Q: What chemical problem does this site pose? The target is the DNA-binding-domain-containing protein of the methylated-DNA-[protein]-cysteine S-methyltransferase type from Flavobacteriaceae, and the binder is an antibody Fv.

Target: MKSPKIVAVPEKMQKYYGTGSMLHPEIGMVEEAIALVPFGKVITIDTLARALAQTYGADVTCPLRIGNHLKRLSKTASQLPFWRVVRTDGYLIKFDNWEYWATVLAKEGFVLKFTKSNQVKVGMQSHQLFQFSIGGADH

Starting binder: VH: EVKLVESGGGLVKPGGSLKLSCAASGFPFEKYIMSWVRQTADKRLEWVASILGESIPLYSGSVKGRFTISRDIARNILYLQMSSLRSEDTAMYYCARVEPGIFGFAYWGQGTLVTVSA VL: DVVVTQTPLSLPVSLGDQASISCRSSQSLVDADGDSLLEWYLQKPGQSPKLLIYKASNRFSGVPDRFSGSGSGTDFTLKISRVEAEDLGVYYCFQEKHLPHTFGGGTKLEIK

Co-folded model of the target and the binder:
């Protein structure tokens, strides 16, 4: 596993993330985190980003890199539960083959709502949201 | 009490079209994945298609491009539009409900017979 | 397509016998949570199929405990500890880990 890249938050992003440090996560970090998300639960990108930043000692995590890694996992037919990660606003991430992954989430007990803009809102109750333990797995 | 009743089967020539219906009652229809499963005369079973919500379909390779699964949520009716029918499409067609969590087909209709013959 | 092979094709029994039906998948049926996505169905004469077992080993509601499923990955078994007349019919296994979802060819359980 390569050492994590921590960089300054780019100036164009400081309006949203502040002036601190940003983690550029590697795919293995995303893999380890999503492997913990069990059947019937989902995690939003912002919750995942916050957990990675906390684990690796950064103020924030780059959400675009998280999204790119999830897309790579979907394309390589990964067994890891990348479909249990949703957008921060609660919408399904449109991977290749996203219709199939929508049916998988419905089978896991999520109520899905379809919008006119061809987006899928993942209805979730508090017990369906995954939260990491404080300190993660490193202690 | 969950109830599924298929209709619309019949005799049709090769290349023809037929639309099957499945009337559903006793459950919140829109919340369930619904499926069509068929059984040929030799008793073999084949999954045909499934639908989630109003318009998320999945198809078997044998019917993709020829069959369209759809549903009318307001009327609790599942449909299967069949076109370019072939003799190998001759079967008893069952409507089935997919159970969340366990994934199996726990509820089936009685079936409707489709015969494709010259 | 994932091939699911059932053996035997026909299983003659006497009432009260133990019966065992095998199902083998050409690919692993294990999902991300460690469950094998294999089901067993019984179709009695003149009836629609009925779900017996889901996720390889779990009895569906109302299924008698004389039915048991076992196995994981690619090899699965359905056992009936003491066959009754109401158990006669055709048994099917079904995989839904892979698209397209596929049934086995069936095993006819019949009186010898």
């Amino acid at each position: 596993m390569k050492s994590p890249k921590i960089v300054a938050v780019p100036e164009k992003m400081q309006k949203y993330y502040g002036t601190g440090s940003m983690l550029h996560p590697e795919i293995g970090m995303v893999e380890e985190a999503i492997a913990l998300v069990p059947f019937g639960k989902v995690i939003t990108i912002d919750t995942l980003a916050r957990a990675l930043a906390q684990t690796y000692g950064a103020d924030v995590t780059c959400p675009l890199r998280i999204g790119n890694h999830l897309k790579r996992l979907s394309k390589t037919a990964s067994q890891l539960p990348f479909w249990r990660v949703v957008r921060t606003d609660g919408y399904l991430i449109k991977f290749d083959n996203w219709e199939y992954w929508a049916t998988v989430l419905a089978k896991e007990g999520f109520v899905l709502k379809f919008t006119k803009s061809n987006q899928v809102k993942v209805g979730m109750q508090s017990h369906q949201l995954f939260q990491f333990s404080i300190g993660g797995a490193d202690h | 009490e969950v109830k599924l009743v298929e209709s619309g089967g019949g005799l049709v020539k090769p290349g023809g079209s037929l639309k099957l219906s499945c009337a559903a009652s006793g459950f919140p229809f829109e919340k369930y994945i619904m499926s069509w499963v068929r059984q040929t005369a030799d008793k073999r079973l084949e999954w045909v298609a499934s639908i989630l919500g109003e318009s998320i379909p999945l198809y078997s390779g044998s019917v993709k491009g020829r069959f369209t699964i759809s549903r009318d949520i307001a009327r609790n009716i599942l449909y299967l539009q069949m076109s370019s029918l072939r003799s190998e499409d001759t079967a008893m067609y069952y409507c089935a409900r997919v159970e969340p969590g366990i994934f199996g087909f726990a509820y089936w209709g009685q079936g409707t017979l489709v015969t494709v013959s010259a | 397509d994932v091939v699911v092979t059932q053996t035997p094709l026909s299983l003659p029994v006497s009432l009260g016998d133990q019966a065992s039906i095998s199902c083998r998948s050409s690919q692993s049926l294990v999902d991300a949570d460690g469950d094998s996505l294999l089901e067993w169905y019984l179709q009695k004469p003149g009836q629609s199929p009925k779900l017996l077992i889901y996720k390889a080993s779990n009895r569906f509601s109302g299924v008698p405990d004389r039915f048991s499923g076992s196995g994981s990955g690619t090899d699965f078994t359905l056992k009936i500890s003491r066959v009754e007349a109401e158990d006669l019919g055709v048994y099917y296994c079904f995989q839904e880990k892979h698209l397209p979802h596929t049934f086995g060819g069936g095993t006819k359980l019949e009186i010898k």

A: The binder has to cover greasy surface while accommodating the charges scattered through it. At the start, its heavy chain (HC) lies along a target helix running from W98 to K107, and its light chain (LC) reaches F39, W83, R84, Y100 and K107. Binder residues always carry HC or LC here; all others are the target's. Numbering is sequential along each chain, with no antibody scheme. Every structure and outcome is computed, and however plausible, none is measured.

Q: Each round builds on the best design so far, the parent. With LC E96→K + LC L99→F, is predicted binding tightened or loosened?

A: Greatly loosened, by the look of it. In the parent, LC E96 forms a salt bridge with K107 and LC L99 rests against Y100. The variant has no reliable pose. Putting lysine opposite lysine plausibly causes repulsion, but the larger phenylalanine could also contribute.

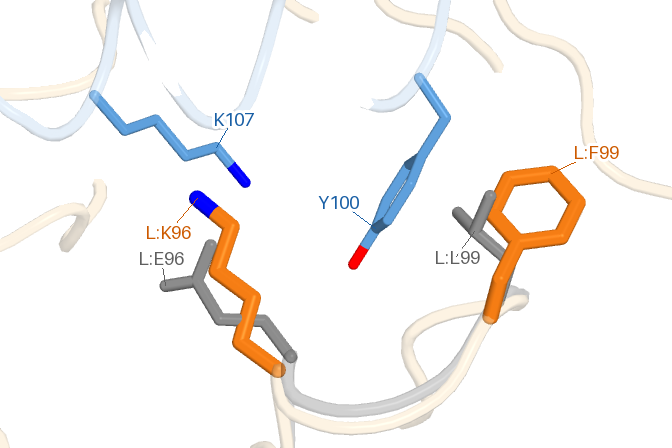
LC E96→K + LC L99→F near Y100 and K107, overlaid on the parent's pose, with old side chains gray, new ones orange and target residues blue. Each close-up shows one of several predicted models, with close polar atoms joined by dashes; the text goes by what most predictions agree on, which may be fewer bonds.

Q: If HC I33→L + LC E96→D + LC K97→L were built, would it beat the parent?

A: Probably not; they are predicted to be even, so the parent stays. HC L33 keeps T103 and K107 but loses A106. The shorter LC D96 only grazes K107, giving up the salt bridge, while LC L97 gains a backbone hydrogen bond to Y100. Gains and losses may cancel, and that bridge seems dispensable in this combination.

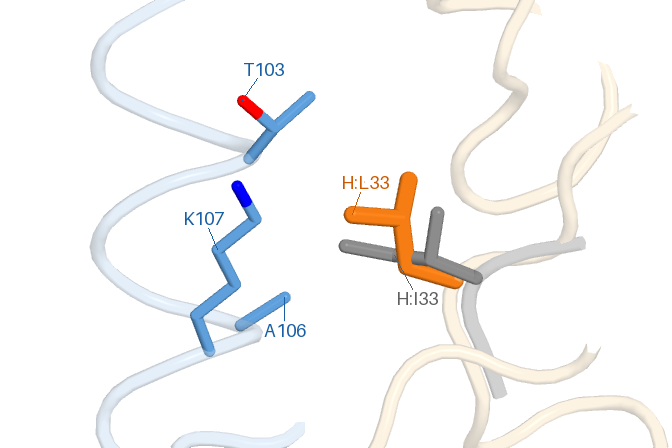
HC I33→L beside T103, A106 and K107.

Q: Does HC P100→R leave predicted binding increased, decreased or unchanged?

A: Sharply decreased. HC P100, in CDR-H3, only brushes A106 and K107, and the arginine variant cannot be placed with confidence. Such light contacts do not explain so large a drop.

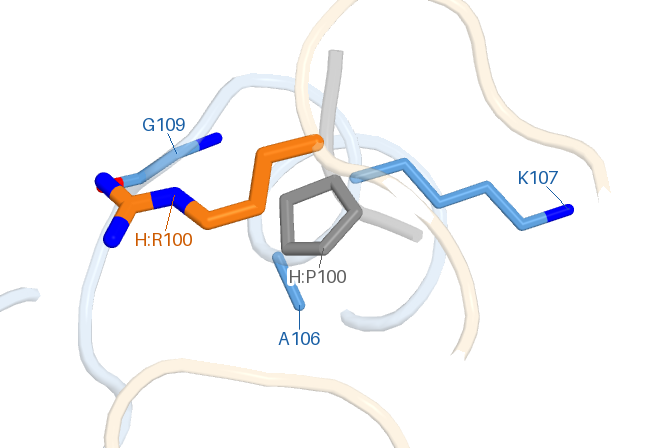
HC P100→R with A106, K107 and G109.

Q: Should HC I56→R + LC D33→V bind worse than the parent?

A: Yes, far worse in the prediction. HC I56 normally lies against W98, E99 and F114. LC D33 packs against F39, hydrogen-bonds to its backbone and pairs with R84. No dependable pose emerges. One swap brings charge to a largely aromatic patch and the other removes a charge partner, so either could be responsible.

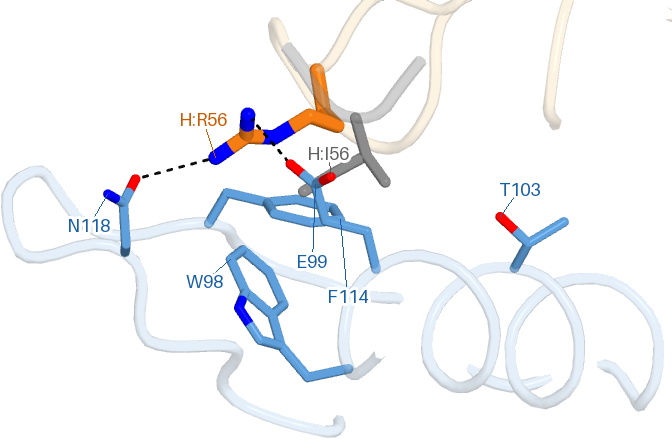
HC I56→R among W98, E99, T103, F114 and N118.

Q: Is HC G101→E + HC F103→D expected to increase affinity?

A: No; a large decrease is expected. HC G101 makes a backbone-to-backbone hydrogen bond with K107, and HC F103 packs against F39 and K107. The variant's placement is uncertain. Acids might seem to suit a lysine, but these likely sacrifice nonpolar packing and bring negative charge near E108.

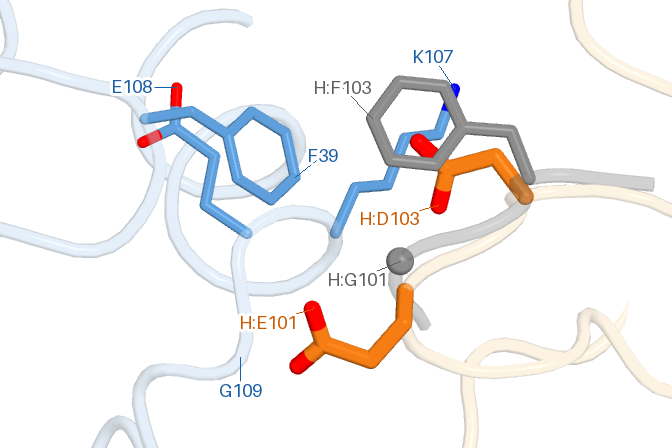
HC G101→E + HC F103→D, overlaid on the parent's pose, with F39, K107, E108 and G109.

Q: True or false: HC L58→N + HC G101→S + LC E96→D would favor binding.

A: False; it is predicted to disfavor binding strongly, and no trustworthy pose results. The parent's HC L58 covers Y100 and T103, a job that polar asparagine may do poorly. The other swaps alter two residues that hold K107. LC D96 is tolerated in round two, which casts suspicion on the HC swaps without isolating either.

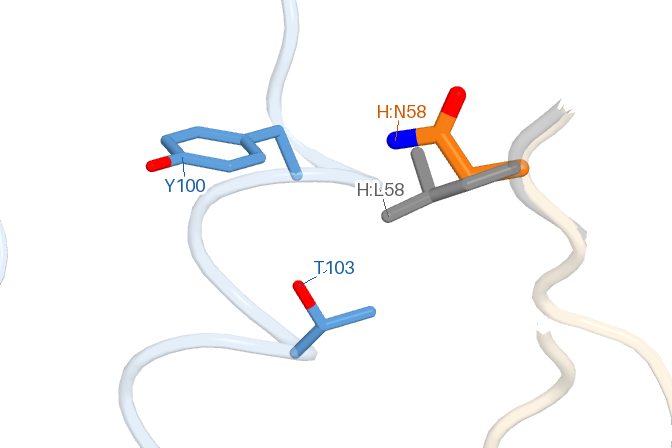
HC L58→N near Y100 and T103, overlaid on the parent's pose.

Q: Does LC S57→T tighten or loosen predicted binding?

A: Seemingly neither. This CDR-L2 position has no consistent contact with the target as serine or threonine, so the added methyl presumably has nothing to act on. The starting design remains the parent.

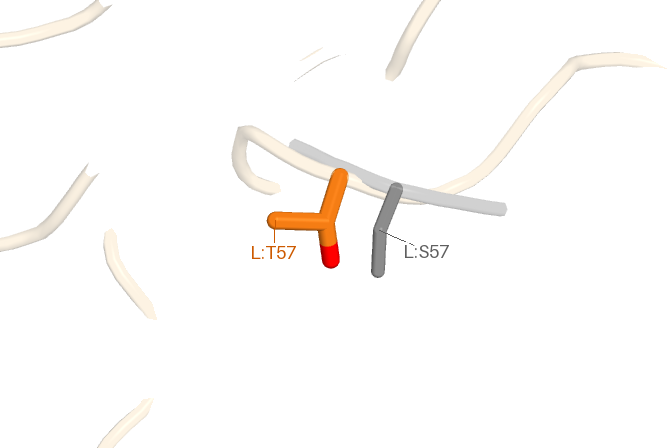
LC S57→T, with no target residue close enough to draw.

Q: Would HC S55→K + HC P100→R + LC V30→L outdo the parent?

A: Most likely, yes; it is predicted to bind better and becomes the parent. HC K55 reaches F114, where serine made no lasting contact, perhaps by laying its hydrocarbon stem on the ring. HC R100 packs against G109 and hydrogen-bonds to its backbone. LC L30, like valine, just skims Q79. The same arginine fares badly alone in round three, so its effect apparently depends on its companions, for reasons the contacts leave open.

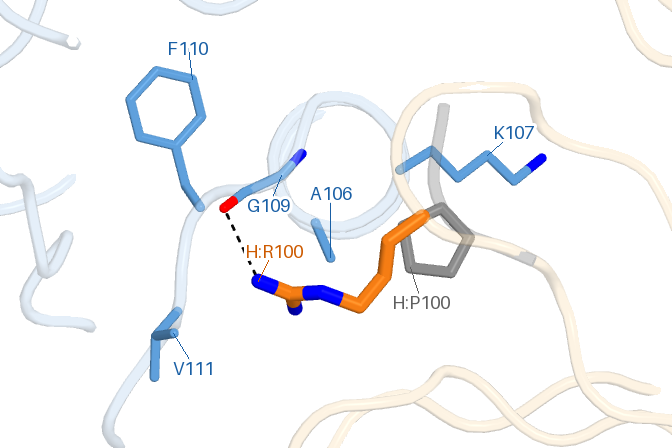
HC P100→R with A106, K107, G109, F110 and V111.

Q: How would you classify predicted binding with HC I33→V + LC D33→E + LC K97→R: increased, decreased or unchanged?

A: Decreased, by a lot, with no convincing pose. In the parent, HC I33 touches T103, A106 and K107, LC D33 engages F39 and R84, and LC K97 hydrogen-bonds to Q79 and, through backbone, to Y100. Each swap preserves chemical class but changes size, so geometry may be the trouble. No single swap can be blamed.

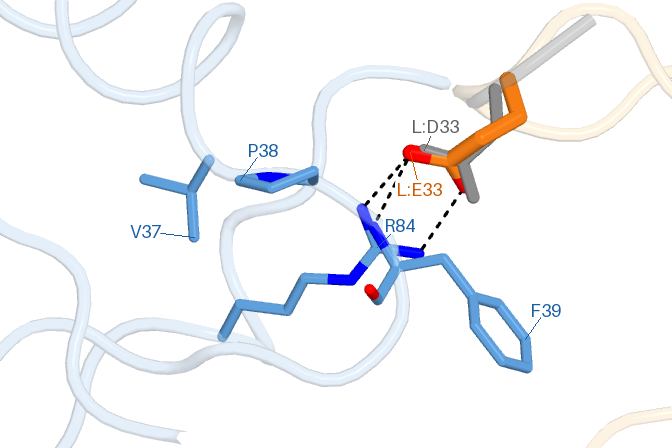
LC D33→E with V37, P38, F39 and R84.

Q: Should we expect HC I33→V + HC G101→Y to bind worse than the parent?

A: No, it is predicted to bind better, and both swaps carry forward. HC V33 retains only T103. HC Y101 keeps the backbone bond to K107 and adds packing against E108 and G109. Elsewhere, HC L58 gains E99, and HC R100 gains a hydrogen bond to the backbone of A106. The ring's added coverage is an appealing explanation, though the smaller valine may help the loops settle.

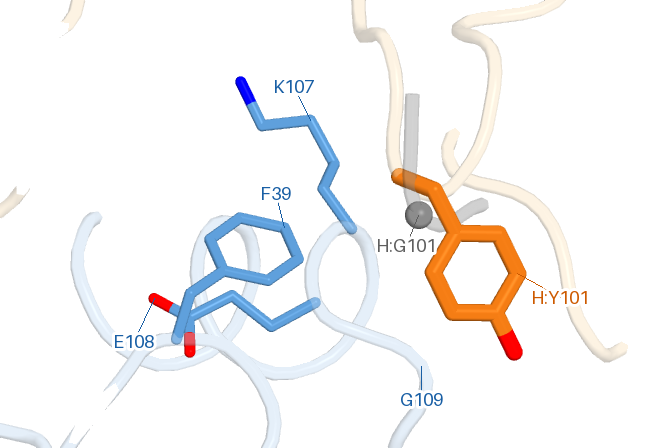
HC G101→Y with F39, K107, E108 and G109.

Q: Is higher affinity expected from HC L52→F + LC A32→L + LC D33→E?

A: No; a steep decrease is expected, and the pose becomes unreliable. HC L52 nestles among A102, T103, A106 and L112, while LC A32 meets P81 and W83. Larger residues may crowd both spots. Lengthening LC D33 could also disturb its fit to F39 and R84.

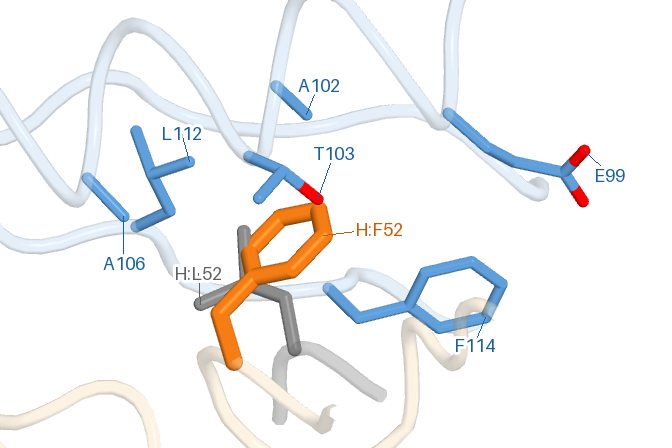
HC L52→F among E99, A102, T103, A106, L112 and F114.

Q: True or false: LC K97→R would favor binding relative to the parent.

A: False; it is predicted to disfavor binding. LC K97 has a backbone hydrogen bond to Y100, whereas arginine loses it and only brushes S78, Q79 and Y100. Leucine makes that bond in round two, so charge seems unnecessary for it. The broad guanidinium group may nudge the loop out of position.

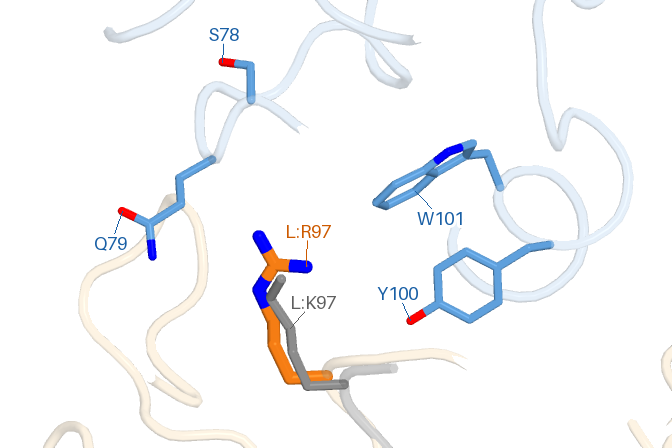
LC K97→R with S78, Q79, Y100 and W101.

Q: With HC E54→K + LC L30→E, is the predicted grip tighter or looser?

A: Much looser, it appears, and the variant finds no clear pose. HC E54 has no persistent target contact and LC L30 scarcely meets Q79, so direct contacts do not account for this. Altered charge or loop shape might.

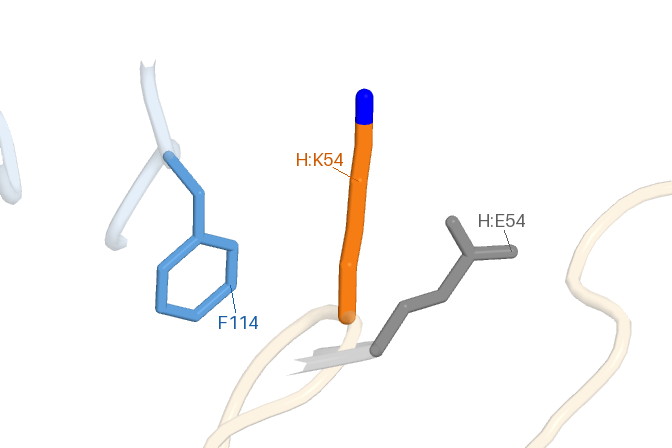
HC E54→K near F114, overlaid on the parent's pose.

Q: If LC H101→F were made, would it bind better than the parent?

A: Most likely, yes, according to the prediction, and it becomes the parent. Histidine at this CDR-L3 position barely reaches Y100, while phenylalanine packs against it. This swap stands alone, so the gain is its own, probably because a larger, less polar ring suits the tyrosine.

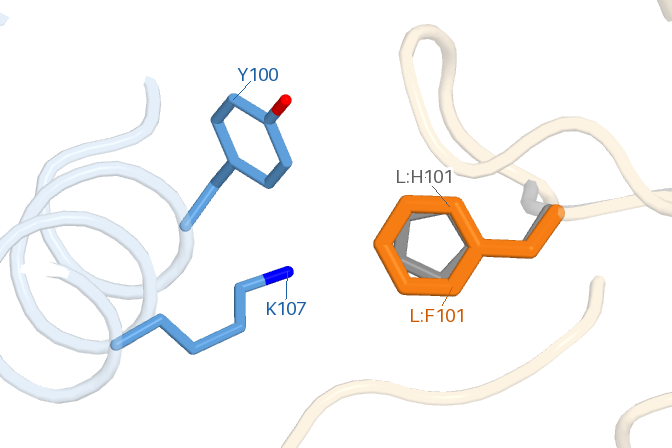
LC H101→F beside Y100 and K107.

Q: Is predicted binding increased, decreased or unchanged by HC L52→F + HC L58→V + LC E96→Q?

A: Heavily decreased, with no credible pose. HC L52 again gains bulk beside A102, T103, A106 and L112. Valine may fall short of E99, Y100 and T103, which HC L58 covers, and neutral glutamine cannot keep the salt bridge to K107. Their shares cannot be separated.

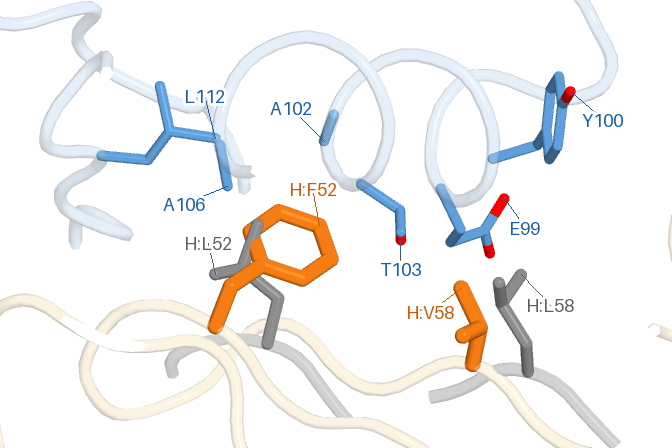
HC L52→F + HC L58→V with E99, Y100, A102, T103, A106 and L112.

Q: Which design comes out best?

A: The one from round fourteen, carrying HC I33→V + HC S55→K + HC P100→R + HC G101→Y + LC V30→L + LC H101→F. It is predicted to bind far better than the start, with moderate confidence in the modelled interface.

Best design: VH: EVKLVESGGGLVKPGGSLKLSCAASGFPFEKYVMSWVRQTADKRLEWVASILGEKIPLYSGSVKGRFTISRDIARNILYLQMSSLRSEDTAMYYCARVERYIFGFAYWGQGTLVTVSA VL: DVVVTQTPLSLPVSLGDQASISCRSSQSLLDADGDSLLEWYLQKPGQSPKLLIYKASNRFSGVPDRFSGSGSGTDFTLKISRVEAEDLGVYYCFQEKHLPFTFGGGTKLEIK

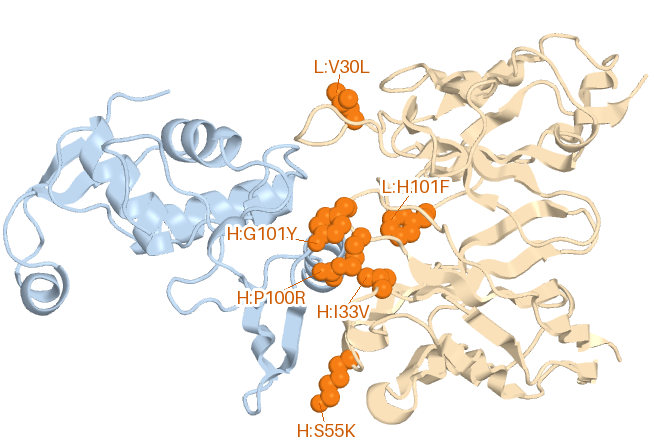
The whole final complex, with the target pale blue, the binder pale orange and side chains that differ from the start as orange spheres.

Q: What does this target want from a binder?

A: The predictions favor aliphatic side chains along the helix, at HC V33, HC L52, HC I56 and HC L58, with LC L99 and aromatic LC F101 against Y100. Around K107 they favor HC F103 for packing, an acid at LC 96, and HC Y101, which bonds through its backbone and covers E108 and G109. HC R100 reaches the backbone of A106 and G109, but is favored only in designs that also carry HC K55 and LC L30. Small LC A32 suits P81 and W83, and LC D33 suits F39 and R84.

The clearest things to avoid are arginine at LC 97 and arginine at HC 100 on its own. The predictions also caution against extra bulk at HC 52, charge at HC 56 or HC 103, replacing HC L58 or LC D33, and removing or reversing the charge at LC 96, though those warnings all come from combined swaps.